The binder, an antibody Fv, covered a surface of helices, strands and a short loop on an antibiotic biosynthesis monooxygenase from Bacteroidota. The target sequence may represent a single domain of that protein.

Target sequence: MPSDHPFAVLYAFHVKPGLQDDFILSWTELTQLIYESEGSCGSRLHRSDDHLYIAYAAWPSRQLWVEASDGEQVKDDATEEALMAAREKMRECCSHIETLHTLETVTDLLE

Starting Fv: VH: EVKLHQSGAELVNPGASVKISCKAPGYTKTGRRMEWVKQRPGHGLEWIGEINARRFVINYNEKFKDKATFTADTSSNTAYMQLSSLTSDDSAVYYCAKIQQGYWGQGTTVTVSS VL: DIELTQSPSSMYASLGERVTITCKASQDISNELNWFQQKPGKSPKTLIYHADNLADGVPSRFSGSGSGQDYSLIISSLEFEDMGIYYCLQLYSLPLTFGGGTKLELK

Modelled complex:
């Protein structure tokens, strides 16, 4: 759906030795919560090497991604607490997390 | 309205470190994303990097990756930038900002003595 | 890194004059450009976001325009309080980068 995903973000996750399986599980839990409660269009996690994972995250717009990232969306306390707990679990698996790129989608041939 | 309050001016010796604080008092559930900016006369404005303590994401401008370290204390809604191995080139006004929302702190002047 | 080139670097203008300041990006930045003002000894104040949206509390005499690589800040009728330095800032890609500034002085 090319018109539904005009914006994307690439994240790099530097995963601590021995925590790769825990990272994948916690990333998956967090990413589902983000999709359900913050309006992302989904994400794909890729392994580059034993300690470096890259995620492609699709969003309807840069503005929605900024509002979600900054915690400026209206949510009830229980939802925000669940997001925060899931983020902490994933963070404990990582030594460093960074945004590699923010991306404008030009052509989309994915199904 | 978000008001960003920075720690006060610093006069420091070469080779020392300094830690600048930036507090966003008020509602603790607002986003914890913070940008840091350096301003010197004749050198304009330079983005040092950002910390998103809500998402645990940190990005440094390559120029500053060996100079600046970002941390945050979520219990006090305070972001920090530490500048290490100070030289006269680090004398500047430093701002915290929520650039996407257009809010800026009042600035912290760091003066490295000669 | 995306470079922003502001023009002019400085200018004099009279009260009531229409002022135009330009910002040219080294590549297309898809309107991800803000304008802000800084008065001497003060922190920056955001005027325009996303190329043409007026920030809350900013007088309507300020406007932004442009697309692609070429952007402008317009003051329709200069007021005494508008003196200061104006900067553009791109938010399209990291690292975030700033224009060199335009100093606006009263004639």

H: and L: mark heavy- and light-chain residues, numbered sequentially along each chain, and target residues have no prefix. In the starting model, CDR-H2 reached from S69 to the helix bearing R87 and paired its backbone with the strand at I97. CDR-H1 and CDR-H3 met D70, while the light chain lay against R62, T102 and E104.

Nothing was measured experimentally: all structures and binding effects were computational predictions. Each design was built on and compared with the template, the best sequence up to that point.

## Design 1

L:Y92→I was far inferior by the score and was dropped. In CDR-L3, the tyrosine had hydrogen-bonded to E104 and, through its backbone, to R62 and T102. The isoleucine variant could not be placed reliably on the target, so the cause remained unclear.

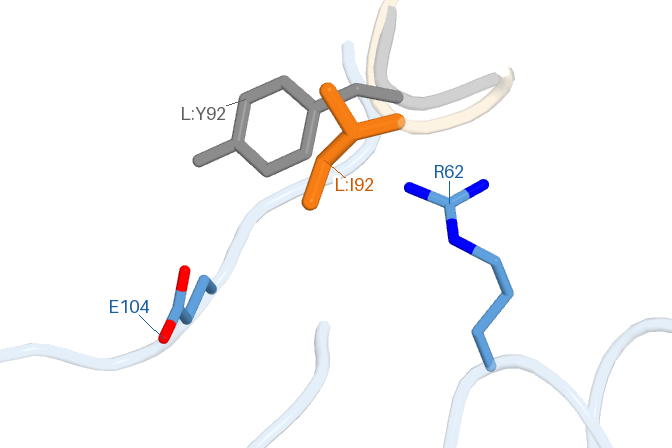
L:Y92→I near R62 and E104, with the old side chain gray, the new one orange and target residues blue. These views use one predicted model apiece and draw its polar contacts as dashes; only those that persist from model to model count as bonds in the text.

## Design 2

With L:S30→P, predicted affinity increased, and this became the template. The CDR-L1 serine had hydrogen-bonded to E104, which proline only grazed. Elsewhere, H:I58 gained packing against H96 and H:R33 lost its packing against D70. Proline restricts the backbone, so a stiffer loop may have outweighed the lost bond.

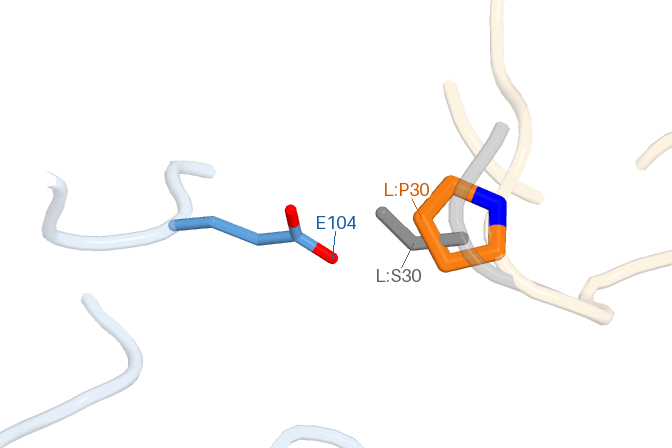
L:S30→P beside E104.

## Design 3

L:Y92→S was predicted to bind much worse and was discarded. Serine kept a hydroxyl but lacked the ring that had rested on R62 and the reach that had served E104. No dependable pose emerged to show which contacts mattered.

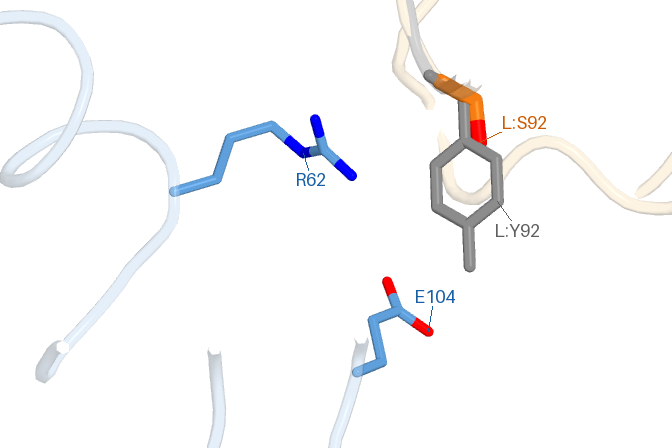
L:Y92→S near R62 and E104, with the variant laid onto the template's pose.

## Design 4

H:T28→I sharply decreased predicted affinity and was not kept. Neither residue at this CDR-H1 position made steady contact with the target. However, H:F56 lost M84, H:I58 lost its packing and backbone bond to H96, H:R32 settled against G71, and H:R54 approached the like-charged K75. The effect was probably indirect, perhaps through loop shape.

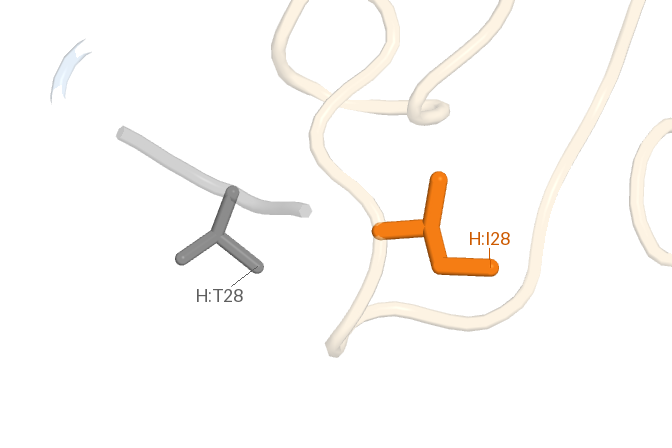
H:T28→I, with the old binder laid onto the new pose and no target residue close enough to draw.

## Design 5

H:R55→M was superior by the score and was carried forward. The CDR-H2 arginine had formed a salt bridge with E38 but also sat near the positive R87. Methionine kept the packing on S69 and added Y11. Relief of repulsion, together with contact against the aromatic ring, plausibly repaid the lost salt bridge.

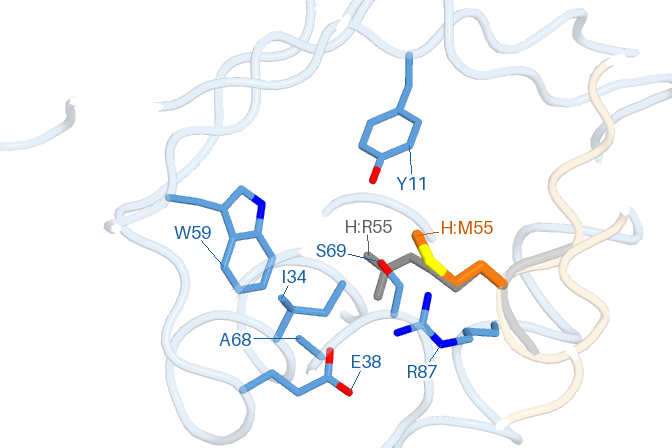
H:R55→M among Y11, E38, S69, R87 and their neighbors.

## Design 6

H:Q100→H left predicted affinity essentially unchanged, and the template stayed. Glutamine and histidine both rested against V66 from CDR-H3, suggesting that this simple packing contact did not depend on the amide.

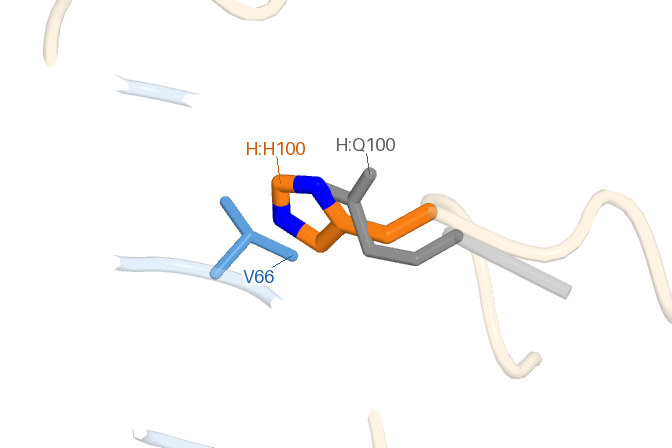
H:Q100→H against V66.

## Design 7

H:R32→N + H:R33→H + H:N59→S was predicted to bind far worse and was rejected. H:H33 only brushed D70, where arginine had made a salt bridge. H:S59 kept the bond to the T99 backbone but stopped packing on E98 and T99, and H:N32 lost faint contacts with E80 and M84. Packing on M84 and H96 and the backbone bond from L:Y92 to R62 also disappeared. The salt bridge was a plausible factor, but no substitution was isolated.

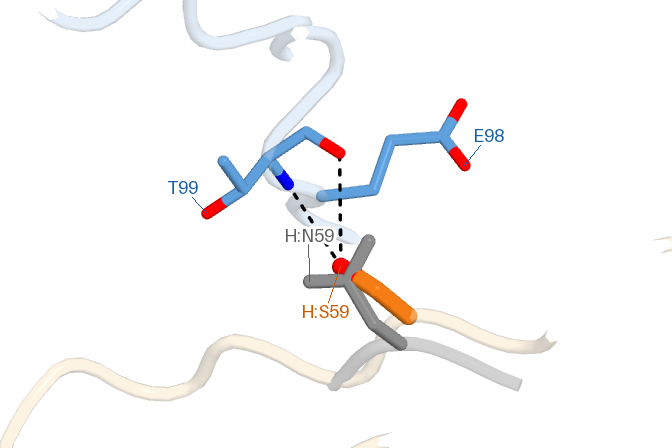
H:N59→S beside E98 and T99.

## Design 8

For H:K29→S + H:R32→G + H:M55→E, predicted affinity increased, and all three entered the template. H:E55 hydrogen-bonded to Y11 while still packing on S69, and its negative charge may have suited nearby R87. CDR-H1 positions 29 and 32 only skimmed the target before and after. H:R33 gained a backbone bond to D70 and H:V57 packed on Y11, although H:F56 lost M84 and H:R54 neared K75. The gain could be credited only to the set.

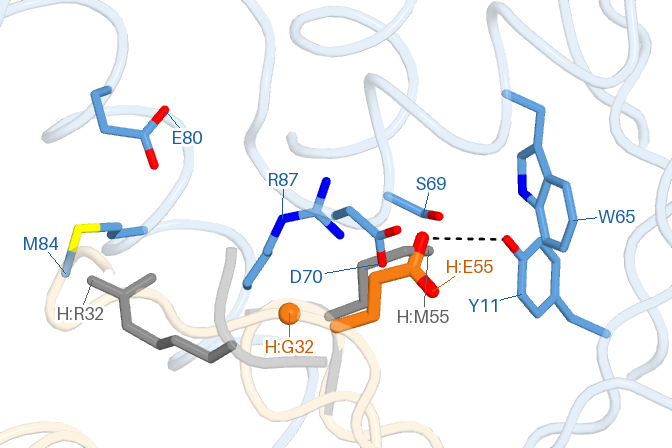
H:M55→E and H:R32→G with Y11, S69, D70, R87 and surrounding target residues.

## Design 9

H:N52→Q + H:E55→V + L:Y92→R was inferior by the score and was set aside. The longer H:Q52 lost asparagine's bond to the S69 backbone. H:V55 packed on S69 and R87 but could not hydrogen-bond to Y11. L:R92 kept its backbone bonds and formed a salt bridge with E104, at the price of placing positive charge beside R62. Any of these costs could have contributed.

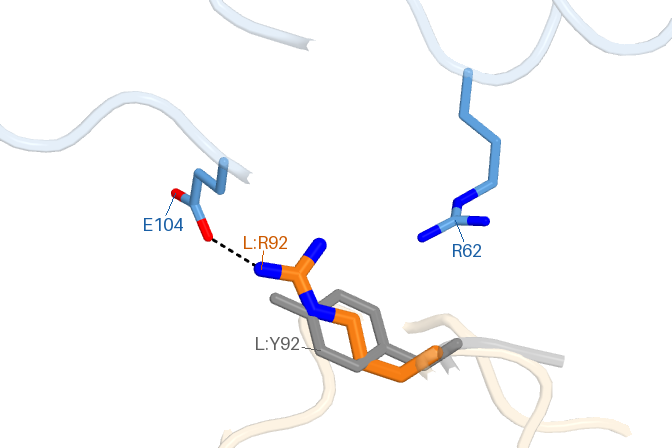
L:Y92→R with R62 and E104.

## Design 10

H:R33→E + H:N52→L + H:F56→Y greatly decreased predicted affinity and went no further. In the template, H:R33 had bonded to S69 and D70, H:N52 to the S69 backbone, and H:F56 had lain against R87, E88 and R91. The variant's placement was too uncertain to assign contacts. Glutamate could have repelled D70, and leucine had no side-chain hydrogen-bonding group, but the effect of tyrosine's hydroxyl was unknown.

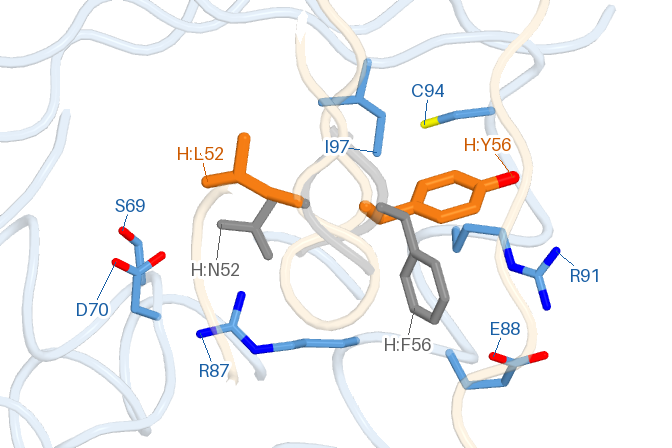
H:F56→Y and H:N52→L near S69, D70, R87, E88 and R91, with the variant laid onto the template's pose.

## Design 11

H:R33→S + H:N52→L + L:L91→Y was far inferior by the score, so the template stood. The Fv took a different pose. H:S33 had no steady contact, H:L52 merely grazed I97, and position L:91 went from brushing R62 to brushing R91 and S95. Losing the polar anchors at S69 and D70 may have let the binder move, though the bulkier tyrosine could also have contributed.

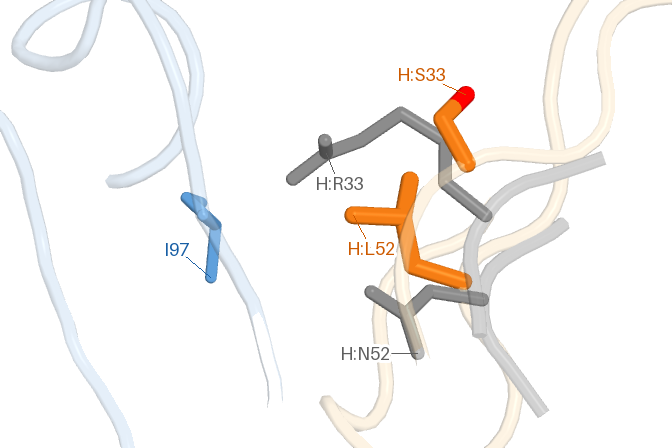
H:R33→S and H:N52→L with I97, with the old binder laid onto the new pose.

## Design 12

L:Y92→W was about level by the score and was not adopted. Tryptophan spread across F7, R62, T102, L103 and E104, keeping the backbone bond to T102 but not the one to R62. H:Q100 and the L:L91 backbone bonded to R62 instead. The broader contact brought no predicted gain.

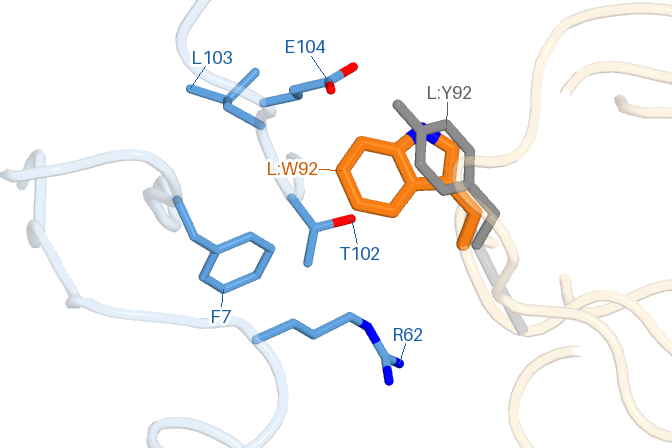
L:Y92→W against F7, R62, T102, L103 and E104.

## Design 13

H:G32→R, a reversion, was predicted to bind worse, so glycine stayed. Glycine had lightly touched S69 and D70, and arginine only grazed D70. The neighboring H:R33 lost its backbone bond to D70, while H:N52 and H:E55 gained bonds to S69 and H:R54 packed on M84. Glycine probably helped by letting the loop backbone fit against D70.

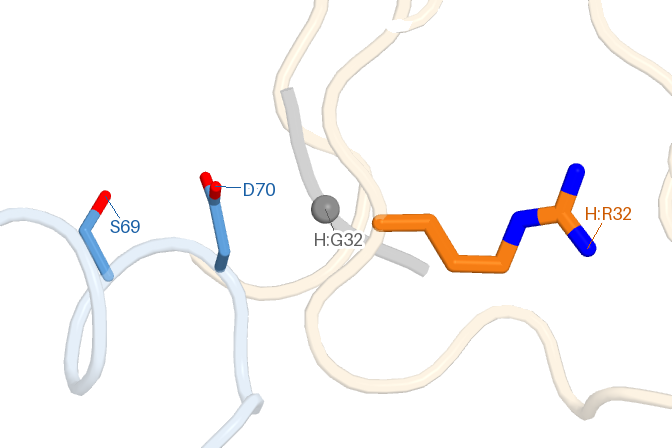
H:G32→R near S69 and D70.

## Design 14

After L:Y92→D, predicted affinity was about the same, and tyrosine was retained. Aspartate kept the backbone bonds to R62 and T102 and traded packing on R62 and E104 for a salt bridge with R62. A ring was thus not essential here. Aromatic packing and charge pairing may have been alternative ways to hold R62, neither open to isoleucine or serine, although those were tried on earlier templates.

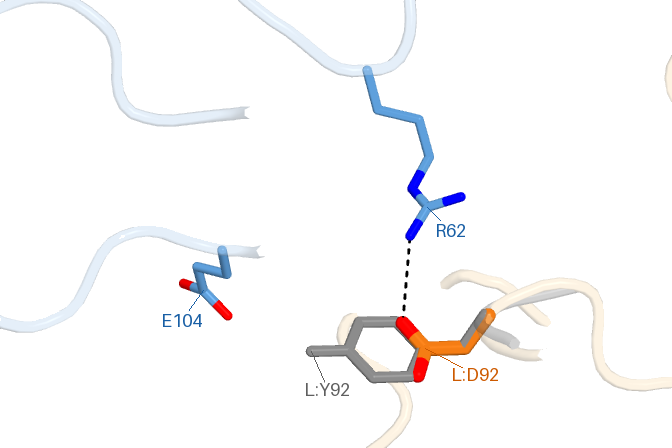
L:Y92→D with R62 and E104.

## Design 15

H:R54→F + H:E55→R + H:Q101→K was predicted to bind much worse and was abandoned. H:F54 packed on G71 and R87 but gave up salt bridges with E38 and E80 and a bond to the A68 backbone. H:R55 lost the Y11 bond and returned positive charge to the vicinity of R87. H:K101 exchanged hydrogen bonds to D70 and E72 for a salt bridge with E72. H:R33 also lost hydrogen bonds to S69 and D70. The broken polar network likely mattered, but the blame could not be divided.

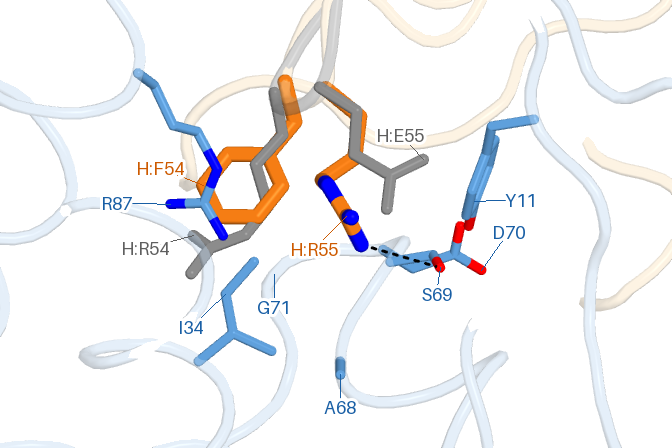
H:R54→F and H:E55→R among Y11, A68, S69, G71, R87 and nearby residues.

## Design 16

H:T30→A made no appreciable difference to predicted affinity and was not taken up. The CDR-H1 threonine had rested against E80, whereas alanine made no steady contact. That packing apparently contributed little.

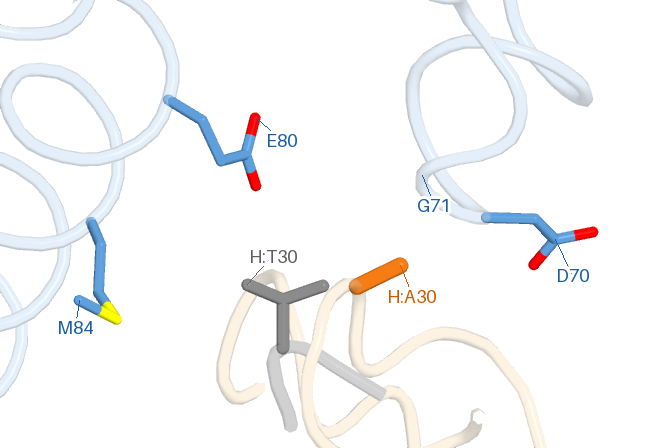
H:T30→A near D70, G71, E80 and M84.

## Design 17

H:R33→I decreased predicted affinity, and arginine was kept. Isoleucine preserved the packing and backbone bond at D70 but lost the salt bridge and the bond to S69. H:E55 also switched its hydrogen bond from Y11 to S69, among other nearby shifts. This single substitution suggested that arginine's charged tip mattered beyond filling space.

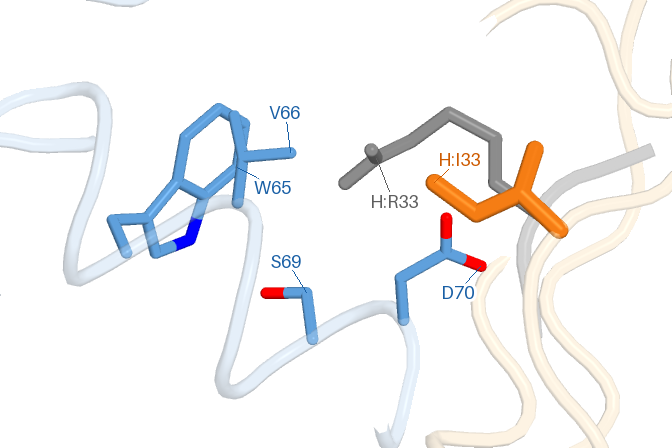
H:R33→I with W65, V66, S69 and D70.

## What the predictions favored

Design 8 was the best overall, far superior to the start by the score and with a confidently modelled interface. It differed from the starting Fv by H:K29→S + H:R32→G + H:R55→E + L:S30→P.

Final Fv: VH: EVKLHQSGAELVNPGASVKISCKAPGYTSTGGRMEWVKQRPGHGLEWIGEINAREFVINYNEKFKDKATFTADTSSNTAYMQLSSLTSDDSAVYYCAKIQQGYWGQGTTVTVSS VL: DIELTQSPSSMYASLGERVTITCKASQDIPNELNWFQQKPGKSPKTLIYHADNLADGVPSRFSGSGSGQDYSLIISSLEFEDMGIYYCLQLYSLPLTFGGGTKLELK

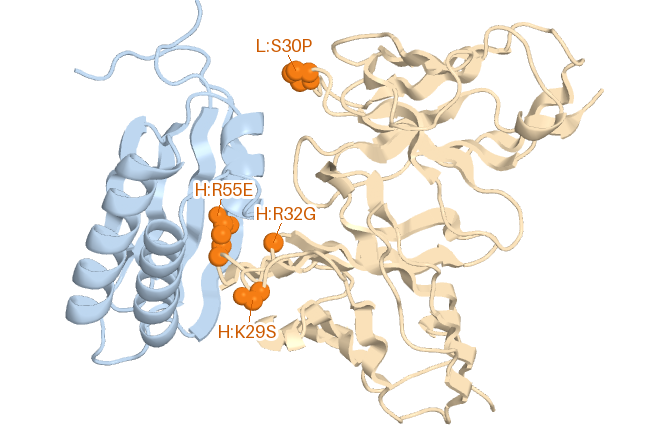
The final complex, with the target pale blue, the binder pale orange and side chains that differ from the start as orange spheres.

Around S69 and D70, the predictions favored arginine at H:33 for its salt bridge and glycine over arginine at H:32. Every replacement of H:R33, alone or combined, lowered predicted affinity. H:N52 offered a short amide to the S69 backbone, H:R54 a positive charge to E38 and E80, and H:Q101 hydrogen bonds to D70 and E72, although these were changed only in combinations.

Beside Y11 and R87, methionine at H:55 was preferred to arginine, and the best design had glutamate there. The rest of CDR-H2 supplied an aromatic ring at H:56 against the helix, and packing and backbone bonds from H:57 to H:59 along the H96–T99 strand.

On the light chain, the predictions favored proline at L:30 and accepted tyrosine, tryptophan or aspartate at L:92 beside R62, which also paired with L:E32. Alanine at H:30 and histidine at H:100 were tolerated. The changes to avoid were isoleucine or serine at L:92, isoleucine at H:28 despite its lack of steady contact, positive charge at H:55, and loss of the polar contacts around S69 and D70.